# Mutating a nanobody against an aminoacyl-tRNA hydrolase

The target is the aminoacyl-tRNA hydrolase of Trachymyrmex septentrionalis: MYSKRKKKFRMIKKRVALDEYVFYSILNTDIPMELGVAASMITRGILCLYNKLVIDRIKNPYIVQWHSGEHIIVLRGYNHKHLKYLKNETKFVALGTHATYHRWYHNRIMLVLSVFGRKEEIENVFDRLSYLR

The starting nanobody, numbered sequentially along its chain, is: QVQLQESGGGLVQAGGSLRLSCAASGTRVSASLMGWYRQAPGKEREFVATIFKSGSTEYADSVKGRFTISRDNAKNTVYLQMNSLKPEDTAVYYCAVLEFRYTPDTYWGQGTQVTVSS

This is the structural model for those sequences.
């Protein structure tokens, strides 16, 4: 049996020339956002995550590869708890994640989850989600 | 224009129950993020309960198992059922709606006083 680390290392070597890297944006559809607000929150989340990855010397080469197609996939999340669950599920398979919150008083609500990584490794976490149409 | 009117507050002995109501106009409770908050004298306003567009709910730890938020879409009204009341629940209770139309904004009711005597 291959360890997860050994399998990931071998897959990275195989993928460098041919693999697709992608941003996912998962919108909390349980929050009644007008289109412009939702677009703004999605954009902020992607920009925050991108900036973190661009300055990361280990992860920057994957962003360089991502520029060949610049693919961003926007999906529907069910609610705040669902987005928290998805963040935990992507933590060990994604190259980076970022959660965009709205905060008030002693509370916060996740509005958007942004995820970057190899499409084949992270798409299965999202295979039951619908596209934002 | 969004308007919220709370009712159902009053004086009750510890261990008792009250049901608060929040009649809304200018927004549909079925399509809104509605909540209850409370403020005791000298303290900051704190979260109590929220009901999301889907109907899912969240509660502050201090009220879980004792308080229930619900809504009646036909009456455009949100409720807070408060059971097993304690003196520490004494506060002005506010209904709120959080809207995400142009910018995030919160609309508050005038509040209803709940006083729990020991």
């Amino acid at each position: 049996m291959y360890s997860k680390r050994k399998k990931k290392f071998r897959m990275i070597k195989k993928r460098v020339a041919l693999d697709e890297y992608v941003f996912y944006s998962i919108l909390n559809t349980d929050i009644p956002m007008e289109l412009g607000v939702a677009a703004s929150m999605i954009t902020r989340g992607i920009l925050c995550l991108y900036n973190k990855l661009v300055i990361d010397r280990i992860k920057n080469p994957y962003i360089v590869q991502w520029h060949s197609g610049e693919h961003i996939i926007v999906l529907r999340g069910y609610n705040h708890k669902h987005l928290k669950y998805l963040k935990n599920e992507t933590k060990f398979v994604a190259l980076g994640t970022h959660a965009t919150y709205h905060r008030w008083y002693h509370n916060r609500i996740m509005l958007v989850l942004s995820v970057f990584g190899r499409k084949e490794e992270i798409e299965n976490v999202f295979d039951r989600l619908s596209y934002l149409r | 224009q969004v308007q919220l009117q709370e009712s159902g507050g009053g004086l009750v002995q510890a261990g008792g129950s009250l049901r608060l109501s929040c009649a809304a106009s200018g927004t549909r409770v079925s399509a809104s993020l509605m909540g209850w908050y409370r403020q005791a004298p000298g303290k900051e306003r704190e979260f109590v309960a929220t009901i999301f567009k889907s109907g899912s709910t969240e509660y502050a730890d201090s009220v879980k198992g004792r308080f229930t938020i619900s809504r009646d879409n036909a009456k455009n009204t949100v409720y807070l059922q408060m059971n097993s009341l304690k003196p520490e629940d004494t506060a002005v209770y506010y209904c709120a709606v959080l809207e995400f139309r142009y910018t995030p904004d919160t609309y508050w009711g005038q509040g209803t006083q709940v006083t729990v005597s020991s």

All structures and outcomes here are computed predictions, and none has been tested experimentally.

## CDR2 and CDR3

Q: The binder's Glu58, in CDR2, rests against Lys81 on a target helix. Which way does predicted affinity move with arginine in place of Glu58?

A: It stays about level. Arginine hydrogen-bonds to the target's Asn107 and the backbone of Arg108, apparently trading one useful contact for others of similar worth. The starting design remains the parent, the best design so far, on which each variant is built.

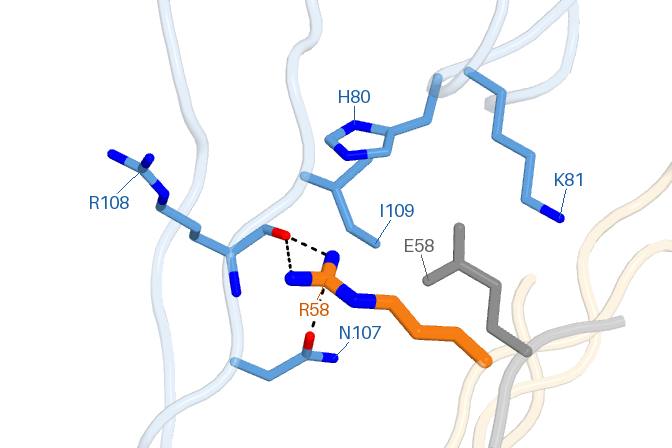
Arginine in place of Glu58 near target Lys81, Asn107 and Arg108, with the old side chain gray, the new one orange and target residues blue. These views use one predicted model apiece and draw its polar contacts as dashes; the discussion ignores those that don't recur across predictions.

Q: Leu98, in the binder's CDR3, packs against Trp104 on a target strand. Is the variant with alanine in place of Leu98 a predicted improvement?

A: Yes, a large one, and it becomes the parent. Alanine touches both Trp104 and His102 of the target. Elsewhere, binder Lys53 reaches target Pro32, binder Pro104 meets target Val37, and binder Glu58 forms a salt bridge with target Lys81. Removing bulk probably lets the two surfaces settle closer together.

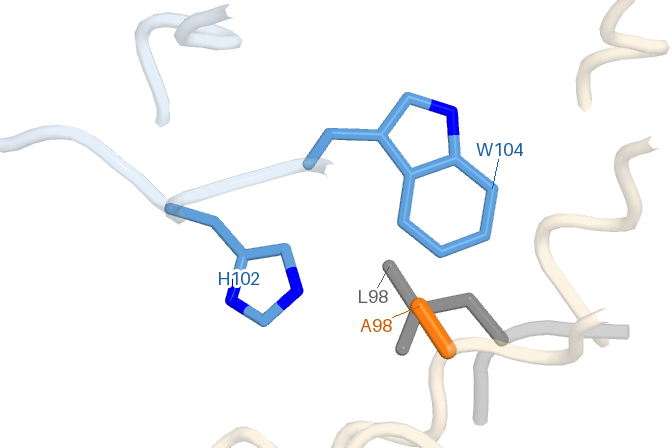
Alanine in place of Leu98, beside target His102 and Trp104.

Q: Phe100 in CDR3 lies among the target's Ile31, Pro32, Met33, Val37, His102 and Leu111, and makes a backbone-to-backbone hydrogen bond with target Glu34. Does modelled binding get better or worse with arginine in place of Phe100?

A: Much worse, most likely. The nanobody can no longer be placed reliably on the target, so there are no new contacts to read. A mostly hydrophobic pocket suits an aromatic ring and would offer little compensation for burying a charge.

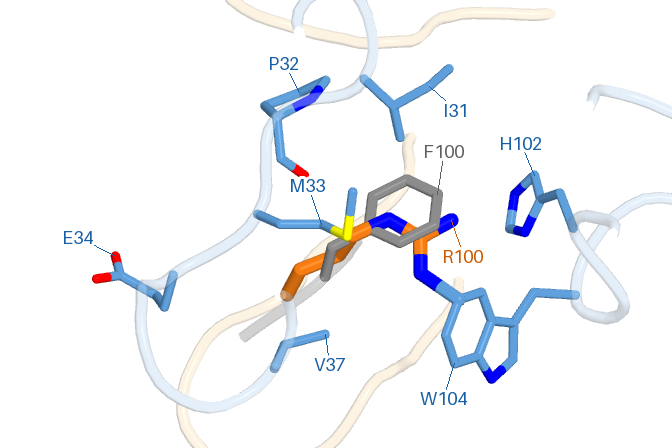
Arginine in place of Phe100, with target Ile31, Met33, Val37 and His102.

Q: Ser54 in CDR2 hydrogen-bonds to the target's Asp30 through both backbone and side chain. True or false: with aspartate in place of Ser54, the variant is predicted to bind less well than the parent.

A: True, and by a wide margin. No dependable bound arrangement emerges. Serine's hydroxyl can donate a hydrogen bond to Asp30, whereas a second carboxylate would presumably repel it.

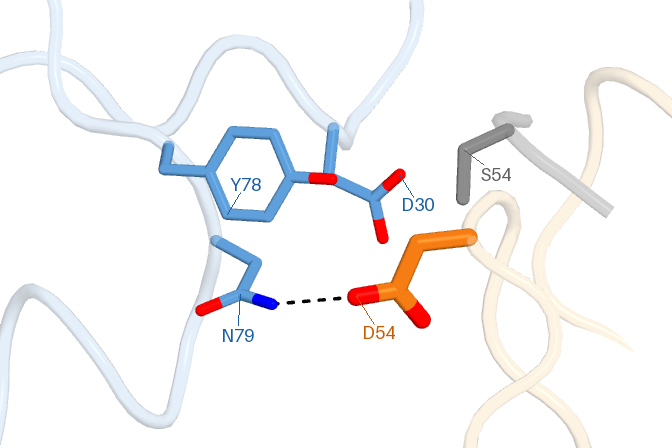
Aspartate in place of Ser54, near target Asp30, Tyr78 and Asn79.

Q: Arg101 in CDR3 lies against Glu34 in a target loop. With glutamate in place of Arg101, is the nanobody expected to hold on as well as before?

A: No, it is expected to hold less well. Glutamate still touches Glu34, while binder Leu33 gains contact with target Ile109 and binder Tyr37 bonds to the backbone of target Trp104. These additions seem not to make up for putting like charges side by side.

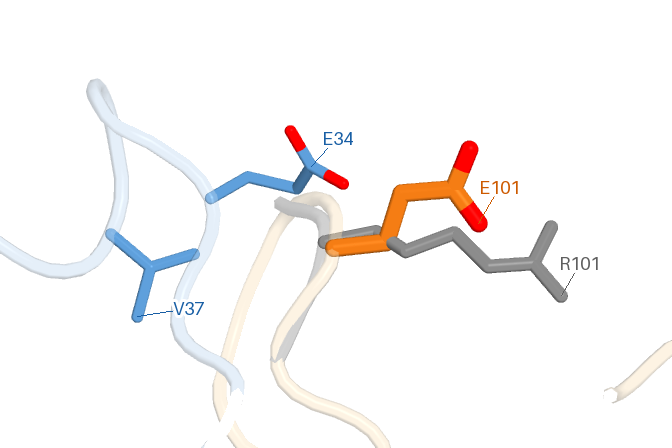
Glutamate in place of Arg101, near target Glu34 and Val37.

Q: Asp105 in CDR3 only grazes the target's His102. Could glycine in place of Asp105 boost predicted affinity?

A: No, it likely reduces it. Glycine is just as peripheral, but binder Phe100 loses its contact with target Val37. Glycine's flexibility may loosen the loop that positions this ring, so even a residue with little direct contact can matter.

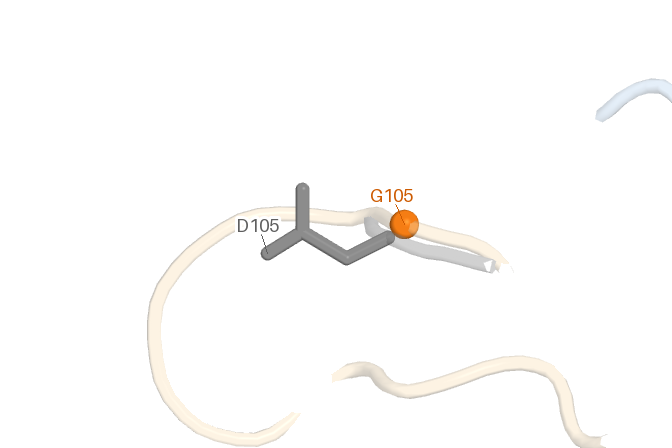
Glycine in place of Asp105, with no target residue close enough to be drawn.

## CDR1 and the middle of CDR3

Q: The binder's Leu33, in CDR1, packs against target Trp104. In which direction does computed affinity go with phenylalanine in place of Leu33?

A: Sharply downward. The ring touches the target's Ile31 and Ile109 as well as Trp104, so the trouble is not a shortage of neighbours. A broad, rigid side chain may simply be the wrong shape for this hydrophobic space.

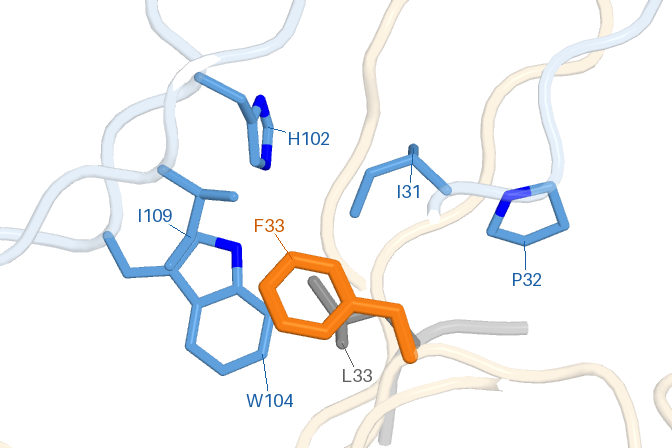
Phenylalanine in place of Leu33, among target Ile31, Trp104 and Ile109.

Q: Tyr102 in CDR3 makes only glancing contact with the target's Val37. Does phenylalanine in place of Tyr102 improve on the parent's predicted binding?

A: No, it is on par, and the parent is kept. Phenylalanine brushes Val37 just as lightly. Binder Tyr37 gains a hydrogen bond to the backbone of target Trp104, while binder Thr106 loses one to target His102. The tyrosine hydroxyl appears to contribute little.

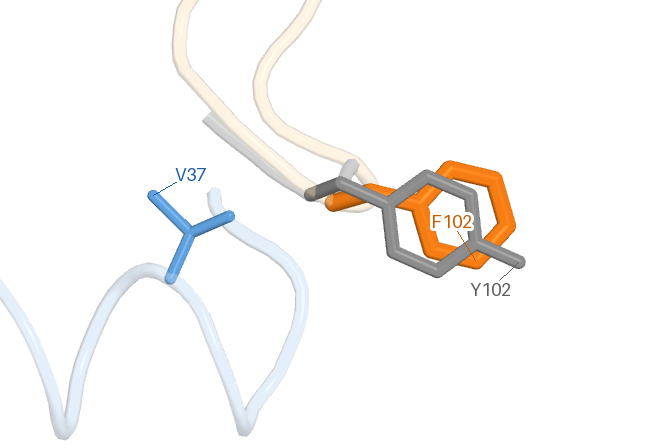
Phenylalanine in place of Tyr102, near target Val37.

Q: Ser32 in CDR1 sits just within reach of the target's Pro32. Is binding predicted to get worse or better with arginine in place of Ser32?

A: Far worse, most likely, and the model finds no trustworthy placement for the binder. Serine's slight contact does not explain so large a loss. Perhaps a long, charged side chain crowds the target loop or disturbs the binder's own loops.

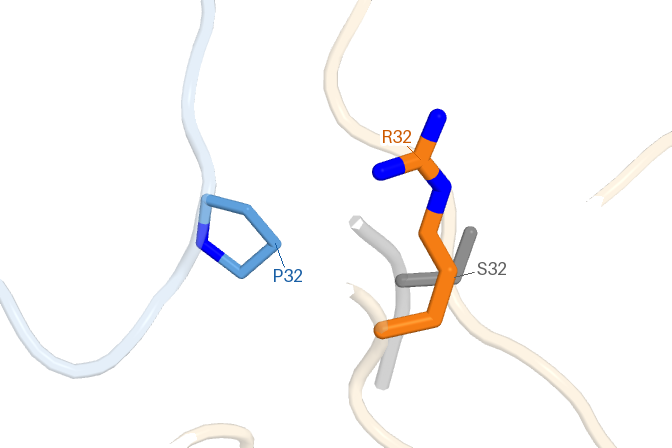
Arginine in place of Ser32, near target Pro32.

Q: The binder's Pro104, in CDR3, packs against Val37 and Met41 on a target helix. True or false: with valine in place of Pro104, predicted binding falls below the parent's.

A: False; it is predicted to bind better, and this variant becomes the parent, carrying Ala98 and Val104. Valine only skims the target's Val37, Met41 and His102, and binder Thr106 loses its hydrogen bond to His102. The contacts do not explain the gain, though releasing proline's backbone constraint may help the loop.

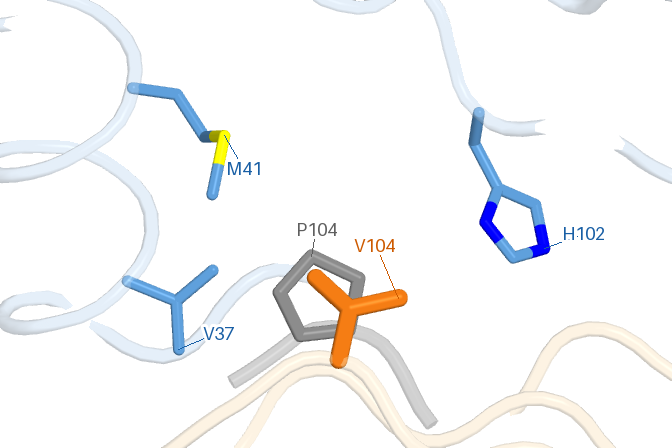
Valine in place of Pro104, near target Val37, Met41 and His102.

## Around the target's Asp30 and Trp104

Q: Phe52 in CDR2 spans the target's Asp30, Ile31, His80 and Ile109. With leucine in place of Phe52, does the modelled nanobody keep its grip?

A: No, its predicted hold is much weaker. Leucine touches only Asp30. Binder Lys53 gains a hydrogen bond to the backbone of target Thr29 but leaves Pro32, and binder Ser56 loses its bond to Asp30. The ring probably both bridges these parts of the target and steadies CDR2.

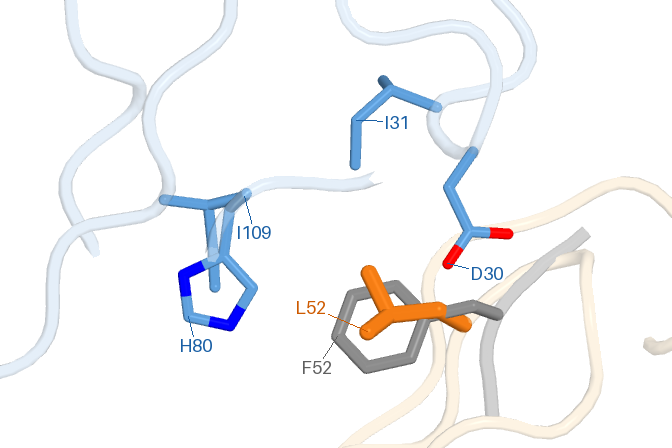
Leucine in place of Phe52, with target Asp30, Ile31, His80 and Ile109.

Q: Ala96, at the base of CDR3, touches target Trp104. Could phenylalanine in place of Ala96 strengthen predicted binding?

A: No, it likely weakens it. The ring still touches only Trp104, although binder Phe100 picks up target Pro32. As at binder position 98, the smaller residue is favored, plausibly because the target's tryptophan needs room.

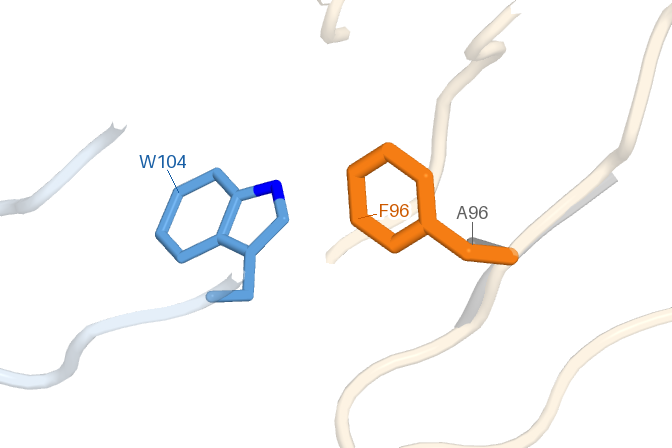
Phenylalanine in place of Ala96, beside target Trp104.

Q: Lys53 in CDR2 hydrogen-bonds to target Asp30 through its backbone and lies against Asp30 and Pro32. Where does predicted affinity go with arginine in place of Lys53?

A: It stays about where it was, and lysine is retained. Arginine keeps the packing and the backbone-to-backbone bond, loses the other backbone bond to Asp30, and adds one to the backbone of target Thr29. Either long, positive side chain seems to serve.

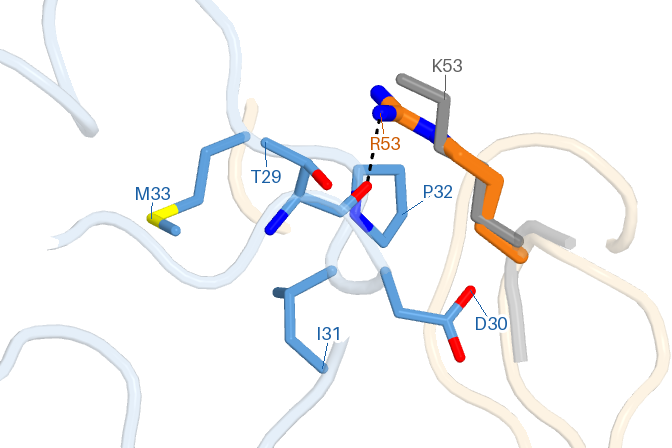
Arginine in place of Lys53, near target Thr29, Asp30 and Pro32.

Q: In the current parent, Leu33 of CDR1 contacts the target's Ile31, Trp104 and Ile109. Is isoleucine in place of Leu33 a predicted improvement?

A: No, it is a large step backward. Isoleucine keeps Ile31 and Trp104 but exchanges Ile109 for Pro32. Binder Phe100 also reaches Pro32, and binder Lys53 bonds to the backbone of target Thr29. Since both phenylalanine and leucine's own isomer fare poorly, the site appears to select for shape as well as hydrophobicity.

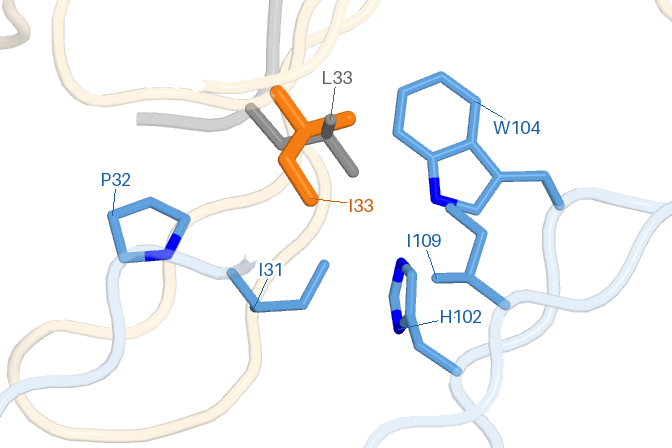
Isoleucine in place of Leu33, with target Ile31, Pro32, Trp104 and Ile109.

## CDR3 along the target's strand and helix

Q: Thr106 in CDR3 now makes only faint contact with the target's His102 and Trp104. Should we expect better or worse binding with aspartate in place of Thr106?

A: Better, most likely, and this variant becomes the parent. Aspartate hydrogen-bonds to both residues and packs against Trp104. In the binder's framework, Tyr37 gains packing and a hydrogen bond with target Asn107, and Arg45 bonds to target Tyr105. A carboxylate is a good acceptor for the NH groups of histidine and tryptophan, which may secure this side of the interface.

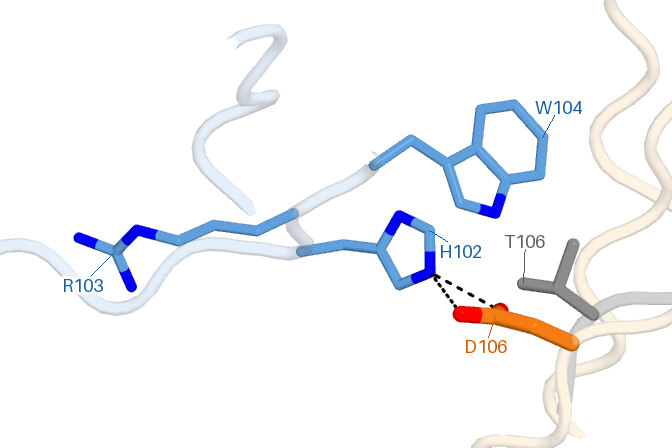
Aspartate in place of Thr106, beside target His102, Arg103 and Trp104.

Q: With Ala98, Val104 and Asp106 in the parent, the binder's Tyr102 still just brushes target Val37. True or false: phenylalanine in place of Tyr102 now lowers predicted binding.

A: False; it is predicted to bind about as well. The contact with Val37 remains marginal, again suggesting that the hydroxyl matters little. The parent keeps its tyrosine.

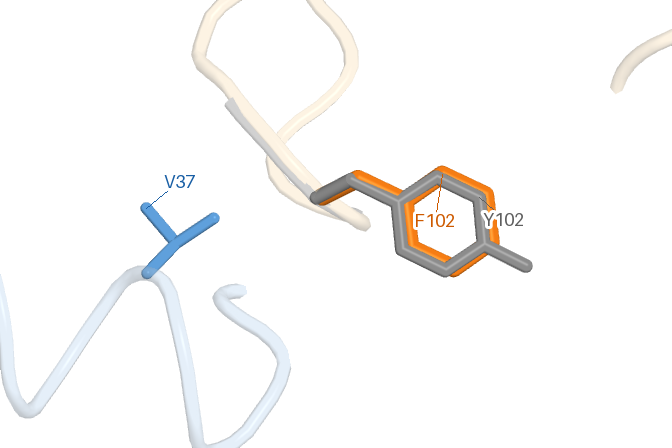
Phenylalanine in place of Tyr102 in the updated parent, near target Val37.

## The interface as a whole

The best design carries alanine in place of Leu98, valine in place of Pro104 and aspartate in place of Thr106. It is predicted to bind far better than the starting nanobody, and its interface is modelled with confidence.

Its sequence is: QVQLQESGGGLVQAGGSLRLSCAASGTRVSASLMGWYRQAPGKEREFVATIFKSGSTEYADSVKGRFTISRDNAKNTVYLQMNSLKPEDTAVYYCAVAEFRYTVDDYWGQGTQVTVSS

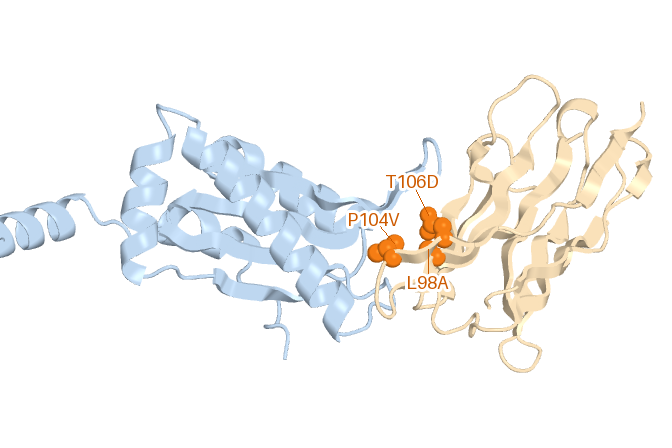
The final complex, with the target pale blue, the binder pale orange and the side chains that differ from the start as orange spheres.

The predictions favor two aromatic anchors on the binder: Phe100 in the pocket formed by the target's Ile31, Met33, Val37, His102 and Leu111, and Phe52 across target Ile31, His80 and Ile109. Around target Trp104, they favor leucine at binder position 33, small side chains at 96 and 98, and a hydrogen-bond acceptor, aspartate, at 106. The framework's Tyr37, Arg45 and Trp108 contact the target's stretch from Trp104 to Asn107, though none is varied here.

Near the target's acidic Asp30 and Glu34, the favored binder has hydrogen-bond donors at Ser54 and Ser56 and positive side chains at 53 and 101. Valine is preferred to proline at binder position 104, while positions 53, 58 and 102 tolerate the alternatives tried.

In the binder, the predictions argue against negative charge at 54 or 101, arginine at 32 or 100, bulk at 96 or 98, glycine at 105, and swapping Leu33 or Phe52 for another residue merely because it too is hydrophobic.